Engineer: What is the target, and where does the binder sit?

Analyst: It is the urease beta subunit from Albidiferax ferrireducens. A nanobody is modelled against a patch of loops and strands with a helix at its edge. Structures and binding changes alike are computed predictions, not laboratory measurements.

Engineer: Here is the target: MIPGELFTDGPEHVLNPGRRAHTLAVVNASDRPIQVGSHYHFAETNGALGFDRAAAKGMRLNIASGSAVRLEPGQQRTVELVDYAGDRIVYGFRGLTQGAL

And the starting nanobody: EVQLLESGGGEVQPGGSLRLSCAASGFTVSTDDMSWYRQAPGKQREWVSTISRGGRTAYAESVKGRFTISRDNAKNTLYLQMSSLRAEDTAVYYCAKFDSSSDDDDEGNSDEYWGQGTLVTVKP

This is the structural model for those sequences.
Amino acid sequence: MIPGELFTDGPEHVLNPGRRAHTLAVVNASDRPIQVGSHYHFAETNGALGFDRAAAKGMRLNIASGSAVRLEPGQQRTVELVDYAGDRIVYGFRGLTQGAL
Amino acid sequence: EVQLLESGGGEVQPGGSLRLSCAASGFTVSTDDMSWYRQAPGKQREWVSTISRGGRTAYAESVKGRFTISRDNAKNTLYLQMSSLRAEDTAVYYCAKFDSSSDDDDEGNSDEYWGQGTLVTVKP
């Protein structure tokens, strides 16, 4: 979507005050460490990680950009995921073209 | 060439049992982590269970206590013993192998191997 509309409130879908987030239990069912970076689509991570992948669709780890979570062999832990949509820039924030273009 | 061939699916009444088999060729089942996944009609493929190279097992919460993964290294075969079956267990079941990487990068294994699947139907 464009115009101001493209810019629209298209991203205003990220106006949800709290980014959509939830926790998920994950087990590293392999015998090797597995590391997952902050930006990867969690539902597509290594198949030896056991978790509800449908619940992870469209989400990534809620950790600092450029960081990662390391799962040791056999480790089960709870991770927090956040919606990719929460990373979108709010349209009206571009200090930009307030004048008509 | 890696090949995985599932068998043992069929129709069963609720509360019943089935054992699925996955005959492997082109590699030795004990050298890799082996998994079962399933896909119900209209749903995404979901993880069921994994047995690691060293024999450690893990299960999805929805099947814990009802399903048991095992392998027979002499027959190069992976098994899934299913009991107390419920209607929501109806799905095509796949065995899978994911080649490991030494770098711990998890952006997706480029070498995924899947069987063709075997259908399990739990009658209402």

Numbering runs sequentially along each chain, without an antibody scheme. What do Asp103Glu and Glu107Asn do in the binder's CDR3 loop?

Analyst: Asp103 has no lasting contact, and Glu107 rests on target Tyr40. The pair is predicted to boost binding and becomes the incumbent, the design that later edits build on. Asn107 still meets Tyr40 and Glu103 stays free, so the contacts don't explain the gain.

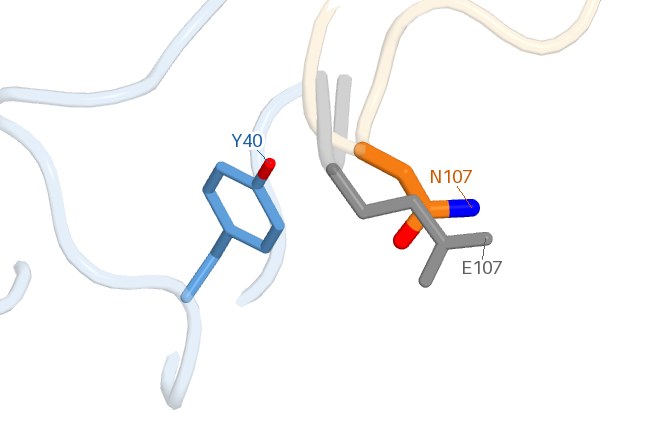
Glu107Asn beside target Tyr40, with the old side chain gray, the new one orange and target residues blue. Each close-up shows one of several predicted models, with close polar atoms joined by dashes; the text goes by what most predictions agree on, which may be fewer bonds.

Engineer: What about Ser52Asn in CDR2 with Ser101Trp in CDR3?

Analyst: Ser52 lies against target Ser30 and hydrogen-bonds to Asp31; Ser101 has no regular partner. This candidate scores below the incumbent. Trp101 reaches target Ile34 and Asn46, but target Asp31 loses its bonds to binder positions 52, 54 and 56. The longer asparagine may unsettle that polar network.

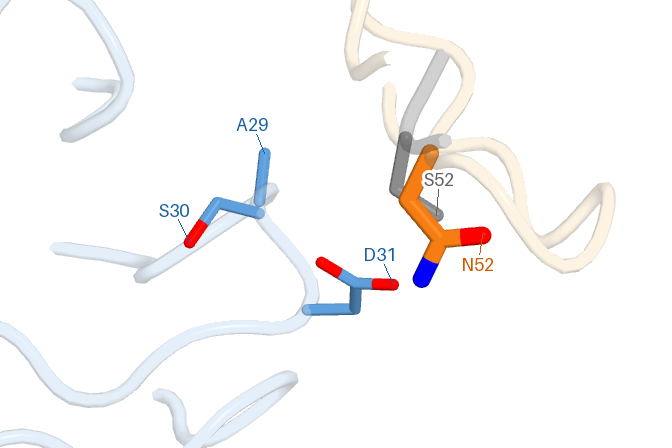
Ser52Asn with target Ala29, Ser30 and Asp31.

Engineer: And Ser52Tyr with Asp106Thr?

Analyst: Ser52 holds target Asp31, while Asp106 in CDR3 only grazes target Gln35. Predicted binding is far weaker. No reliable pose emerges, so crowding by the tyrosine ring is only a guess.

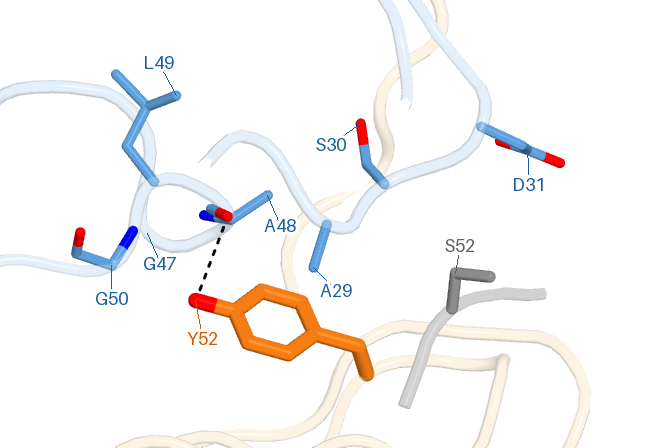
Ser52Tyr with target Ala29 to Asp31 and Gly47 to Gly50.

Engineer: How do Ser100Trp and Asn107Thr fare?

Analyst: In CDR3, Ser100 brushes target Arg32 and Asn107 meets target Tyr40. Predicted binding is essentially unchanged. Trp100 spreads over target Ser30, Arg32, Ile34 and Asn46, and Thr107 makes a backbone hydrogen bond with Asn46. Added contact need not bring an advantage, and neither edit is kept.

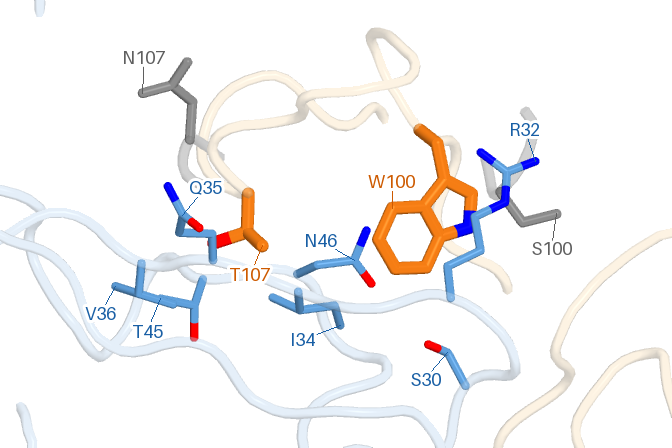
Asn107Thr and Ser100Trp with target Ser30, Arg32, Ile34, Thr45 and Asn46.

Engineer: Suppose the edits are Phe98Gly and Asn107Glu.

Analyst: Phe98, early in CDR3, covers target Gly47, and Asn107 touches target Tyr40. The predicted effect is strongly negative, with no dependable pose. Glutamate at 107 is compatible with the starting interface, so suspicion falls on losing the ring, which can lie close against a glycine's exposed backbone.

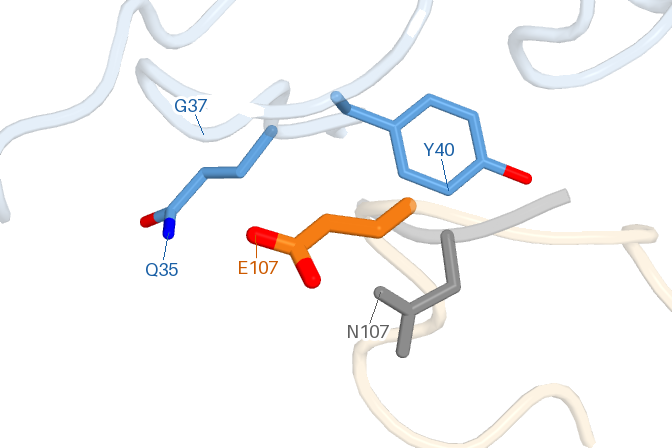
Asn107Glu with target Gln35, Gly37 and Tyr40.

Engineer: What happens with Arg53Trp and Ser101Arg?

Analyst: Binder Arg53, in CDR2, sits near the like charge of target Arg32, and Ser101 is free. The candidate scores about level with the incumbent, which stays. Trp53 touches target Asp31 and bonds to it through the backbone, while Arg101 finds no partner. That charge repulsion may cost little.

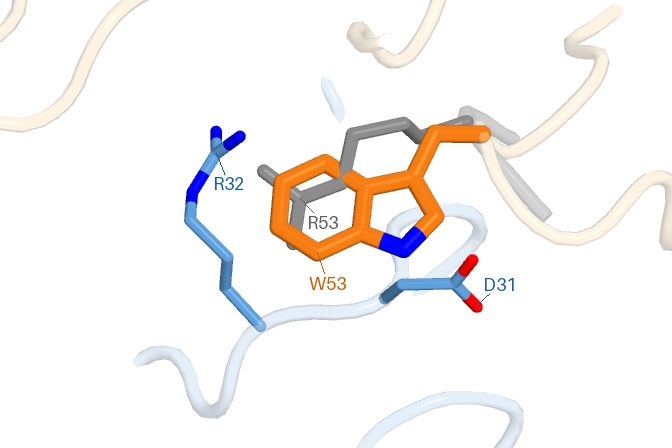
Arg53Trp with target Asp31 and Arg32.

Engineer: And Ser101Gly with Asn107Asp?

Analyst: Of the old pair, only Asn107 has a steady contact, target Tyr40. The predicted effect is neutral, so the incumbent stands. Gly101 skims target Asn46 and Asp107 leans on target Gln35, perhaps trading one modest contact for another.

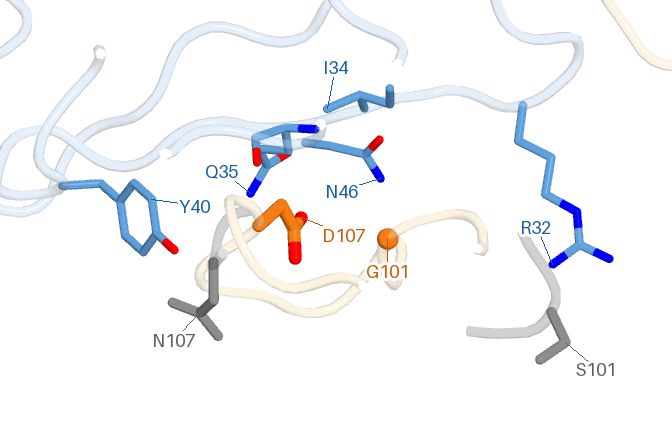
Asn107Asp and Ser101Gly with target Gln35, Tyr40 and Asn46.

Engineer: What of Ser35His in CDR1 with Ser52Leu?

Analyst: Ser35 just reaches target Gly47, and Ser52 bonds to target Asp31. The pair is predicted to diminish binding greatly, and its placement is uncertain. Leucine cannot replace the serine's hydrogen bond, though the bulkier histidine could also contribute.

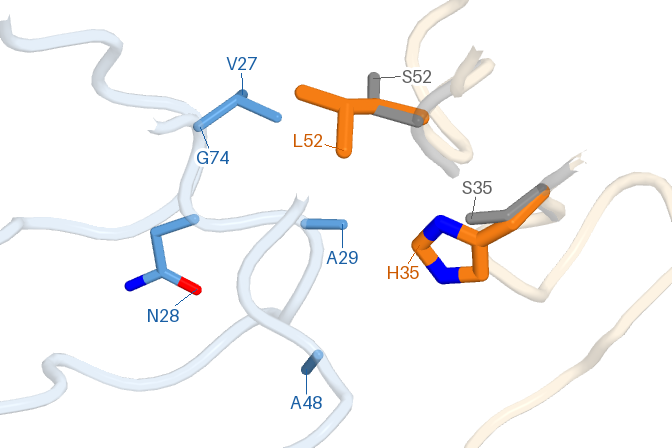
Ser52Leu and Ser35His near target Val27, Asn28, Ala29 and Ala48, with the old binder laid onto the new pose.

Engineer: How about Thr50Val and Arg56Leu, both in CDR2?

Analyst: Thr50 touches target Ala29. Arg56 forms a salt bridge with target Asp31, bonds to the Ser30 backbone and rests on Gly74. Predicted binding hardly changes, and the edits are not kept. Leu56 lies against Asp31 and the pose shifts, moving binder Tyr37's hydrogen bond from target Gly47 to Phe51. The rearrangement may offset the lost salt bridge.

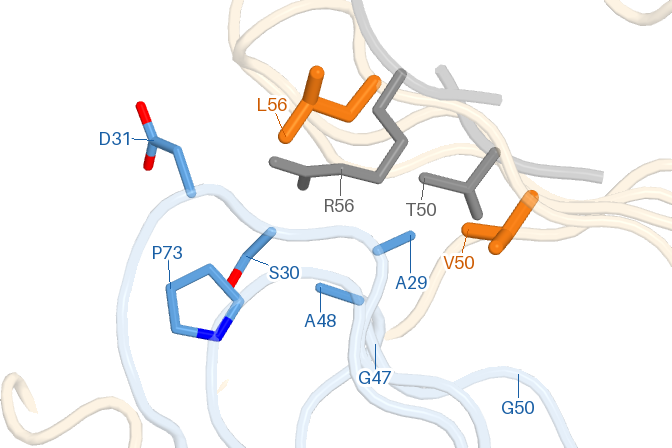
Arg56Leu and Thr50Val with target Ala29, Asp31, Gly47, Ala48 and Gly50.

Engineer: What do Asp33His and Asp106Leu give?

Analyst: Asp33, in CDR1, touches target Ser30 near the like-charged Asp31, and Asp106 grazes target Gln35. This candidate is predicted to bind worse. His33 adds contact with target Ala48, and Leu106 meets target Gln35, Gly99 and Ala100. However, binder Ser52, Gly54 and Arg56 lose their bonds to Asp31, which plausibly outweighs those additions.

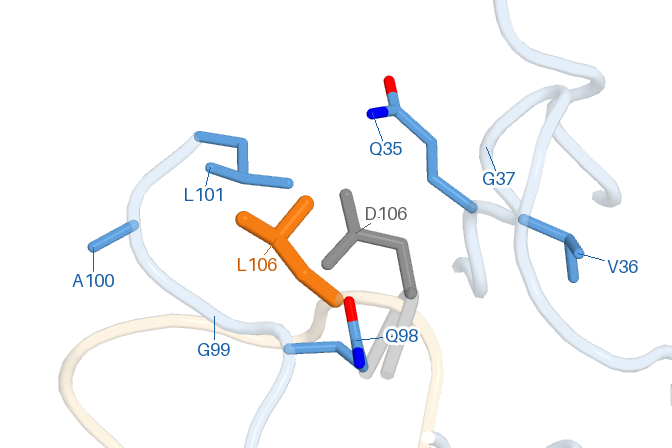
Asp106Leu with target Gln35, Gly99 and Ala100.

Engineer: And Phe98Asn with Asp106Trp?

Analyst: Phe98 covers target Gly47, while Asp106 is at the fringe of target Gln35. The result scores far below the incumbent. Asn98 still touches Gly47 and Trp106 meets target Gln35 and Ala68, but binder Tyr37 loses its bond to target Arg53. A small amide probably replaces the ring poorly, although the tryptophan may share the blame.

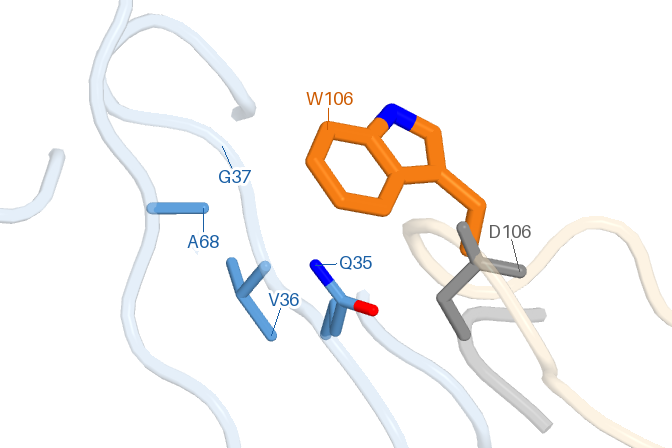
Asp106Trp with target Gln35 and Ala68.

Engineer: What if Ser52Leu and Phe98Asn come together?

Analyst: Ser52 engages target Ser30 and Asp31, and Phe98 target Gly47. Predicted binding is much weaker, with no trustworthy pose to inspect. That fits the earlier candidates carrying either edit, without separating their effects.

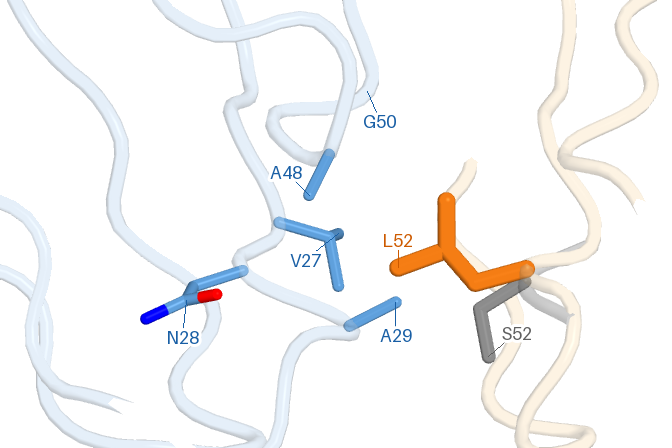
Ser52Leu near target Val27, Ala29, Ala48 and Gly50, with the old binder laid onto the new pose.

Engineer: Consider Arg56Phe with Ser101Tyr.

Analyst: Arg56 contacts target Ser30, Asp31 and Gly74, whereas Ser101 holds nothing steadily. These edits are predicted to diminish binding sharply. Phe56 lies on target Val27, Ala29 and Gly74, and Tyr101 settles around target Ile34 and Asn46. Yet the salt bridge is gone, and binder Ser52 and Gly54 also release Asp31. That wider loss, absent with Leu56, may explain the difference.

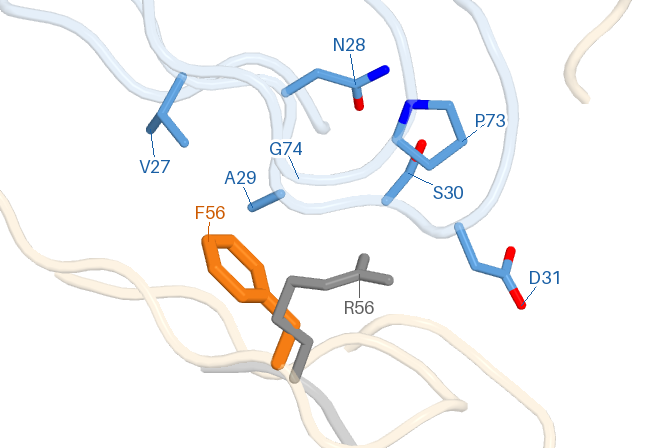
Arg56Phe with target Val27, Ala29, Asp31 and Gly74.

Engineer: How does Arg53Trp do alongside Ser100Asp?

Analyst: Binder Arg53 and Ser100 both sit near target Arg32, the serine only brushing it. The predicted effect is negative. The backbones of Trp53 and Asp100 bond to target Asp31 and Arg32 respectively, and CDR3 gains other polar contacts, but Asn107 leaves target Tyr40. Since Trp53 is tolerated in another pairing, Asp100 may be reshaping the loop unfavorably.

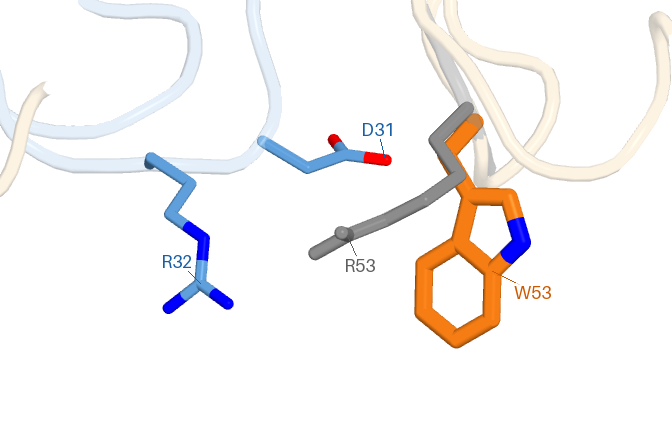
Arg53Trp beside target Asp31 and Arg32.

Engineer: What about Ala58His and Asp105Tyr?

Analyst: Ala58, in CDR2, touches target Val27, and Asp105, in CDR3, skims target Pro33, Ile34 and Gln35. This candidate is predicted to bind better and becomes the incumbent. His58 spans Val27 and Ala29, while Tyr105 lies against Ile34 and Arg32, hydrogen-bonding to the latter. Both larger side chains seem to fill available space while sparing the Asp31 bonds, and neither can be credited alone.

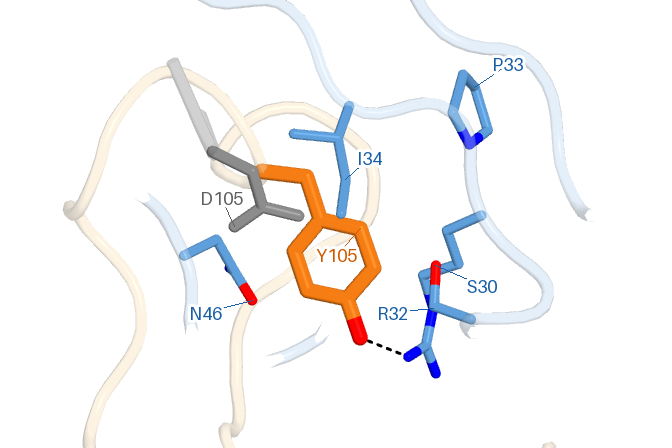
Asp105Tyr with target Arg32, Pro33 and Ile34.

Engineer: And Asp106Ile with Asn107Asp?

Analyst: Asp106 still grazes target Gln35. In this incumbent, Asn107 touches target Tyr40 and bonds to the backbones of Gln35, Gly37 and Asn46. Predicted binding stays about the same, so the pair is not kept. Ile106 rests on Gln35, and Asp107 preserves the asparagine's contacts, probably because its shape is similar and much of the bonding uses its backbone.

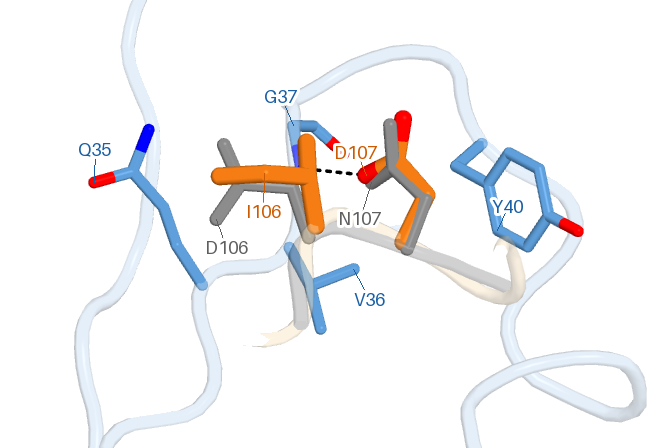
Asn107Asp and Asp106Ile with target Gln35, Gly37 and Tyr40.

Engineer: What does Asp106Ile do with Asn109Ser?

Analyst: Asp106 has its light contact with target Gln35, and Asn109, also in CDR3, has no stable partner. The candidate scores slightly above the incumbent and replaces it. Ile106 and Ser109 only brush target Gln35 and Asn46 respectively, but binder Glu103 and Tyr105 gain backbone hydrogen bonds to target Arg32 and Pro33. The small benefit may come from how the loop settles.

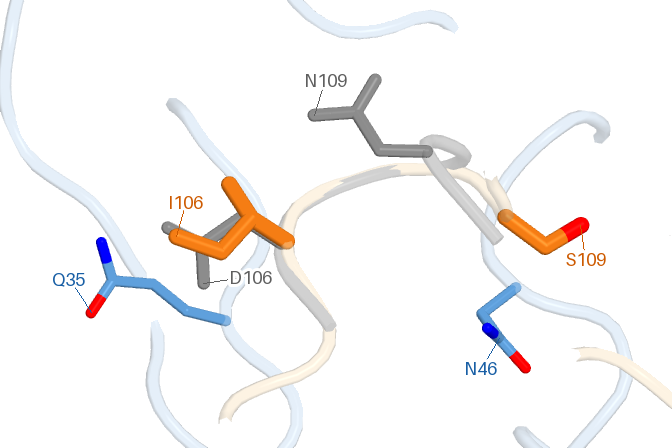
Asn109Ser and Asp106Ile with target Gln35 and Asn46.

Engineer: Which design ranks highest overall?

Analyst: That one, carrying Ala58His, Asp103Glu, Asp105Tyr, Asp106Ile, Glu107Asn and Asn109Ser. It is predicted to bind far better than the start, with a confidently modelled interface. Its sequence is: EVQLLESGGGEVQPGGSLRLSCAASGFTVSTDDMSWYRQAPGKQREWVSTISRGGRTHYAESVKGRFTISRDNAKNTLYLQMSSLRAEDTAVYYCAKFDSSSEDYINGSSDEYWGQGTLVTVKP

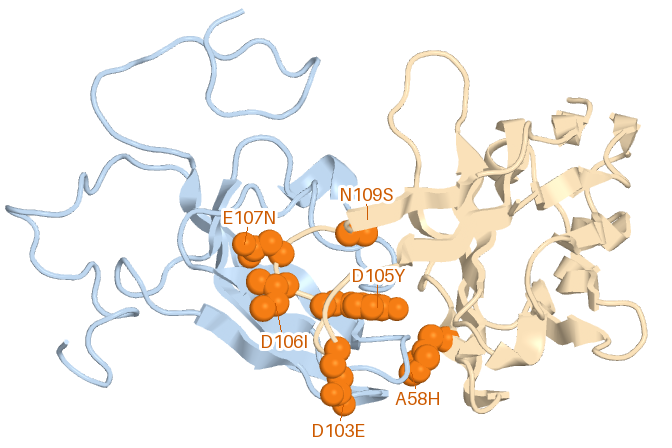
The whole final complex, with the target pale blue, the binder pale orange and side chains that differ from the start as orange spheres.

Engineer: So what does this target want from a binder?

Analyst: The predictions favor a polar grip on target Asp31, made by a small serine at binder position 52, the Gly54 backbone and Arg56, though leucine at 56 is tolerated in a shifted pose. They also favor aromatic Phe98 over target Gly47. Framework Tyr37 and Trp47 support the interface near target Gly47 and Val27, but no candidate varies them.

Around that core, they favor histidine at 58 against target Val27 and Ala29, together with tyrosine at 105 against target Arg32 and Ile34. CDR3 should run its backbone along target Pro33 to Gln35, with a compact polar residue at 107.

Because the edits come in pairs, individual causes remain inferences. Still, the predictions argue against enlarging Ser52, replacing Phe98 with a small or polar residue, or adding bulk at the expense of the hydrogen bonds to target Asp31.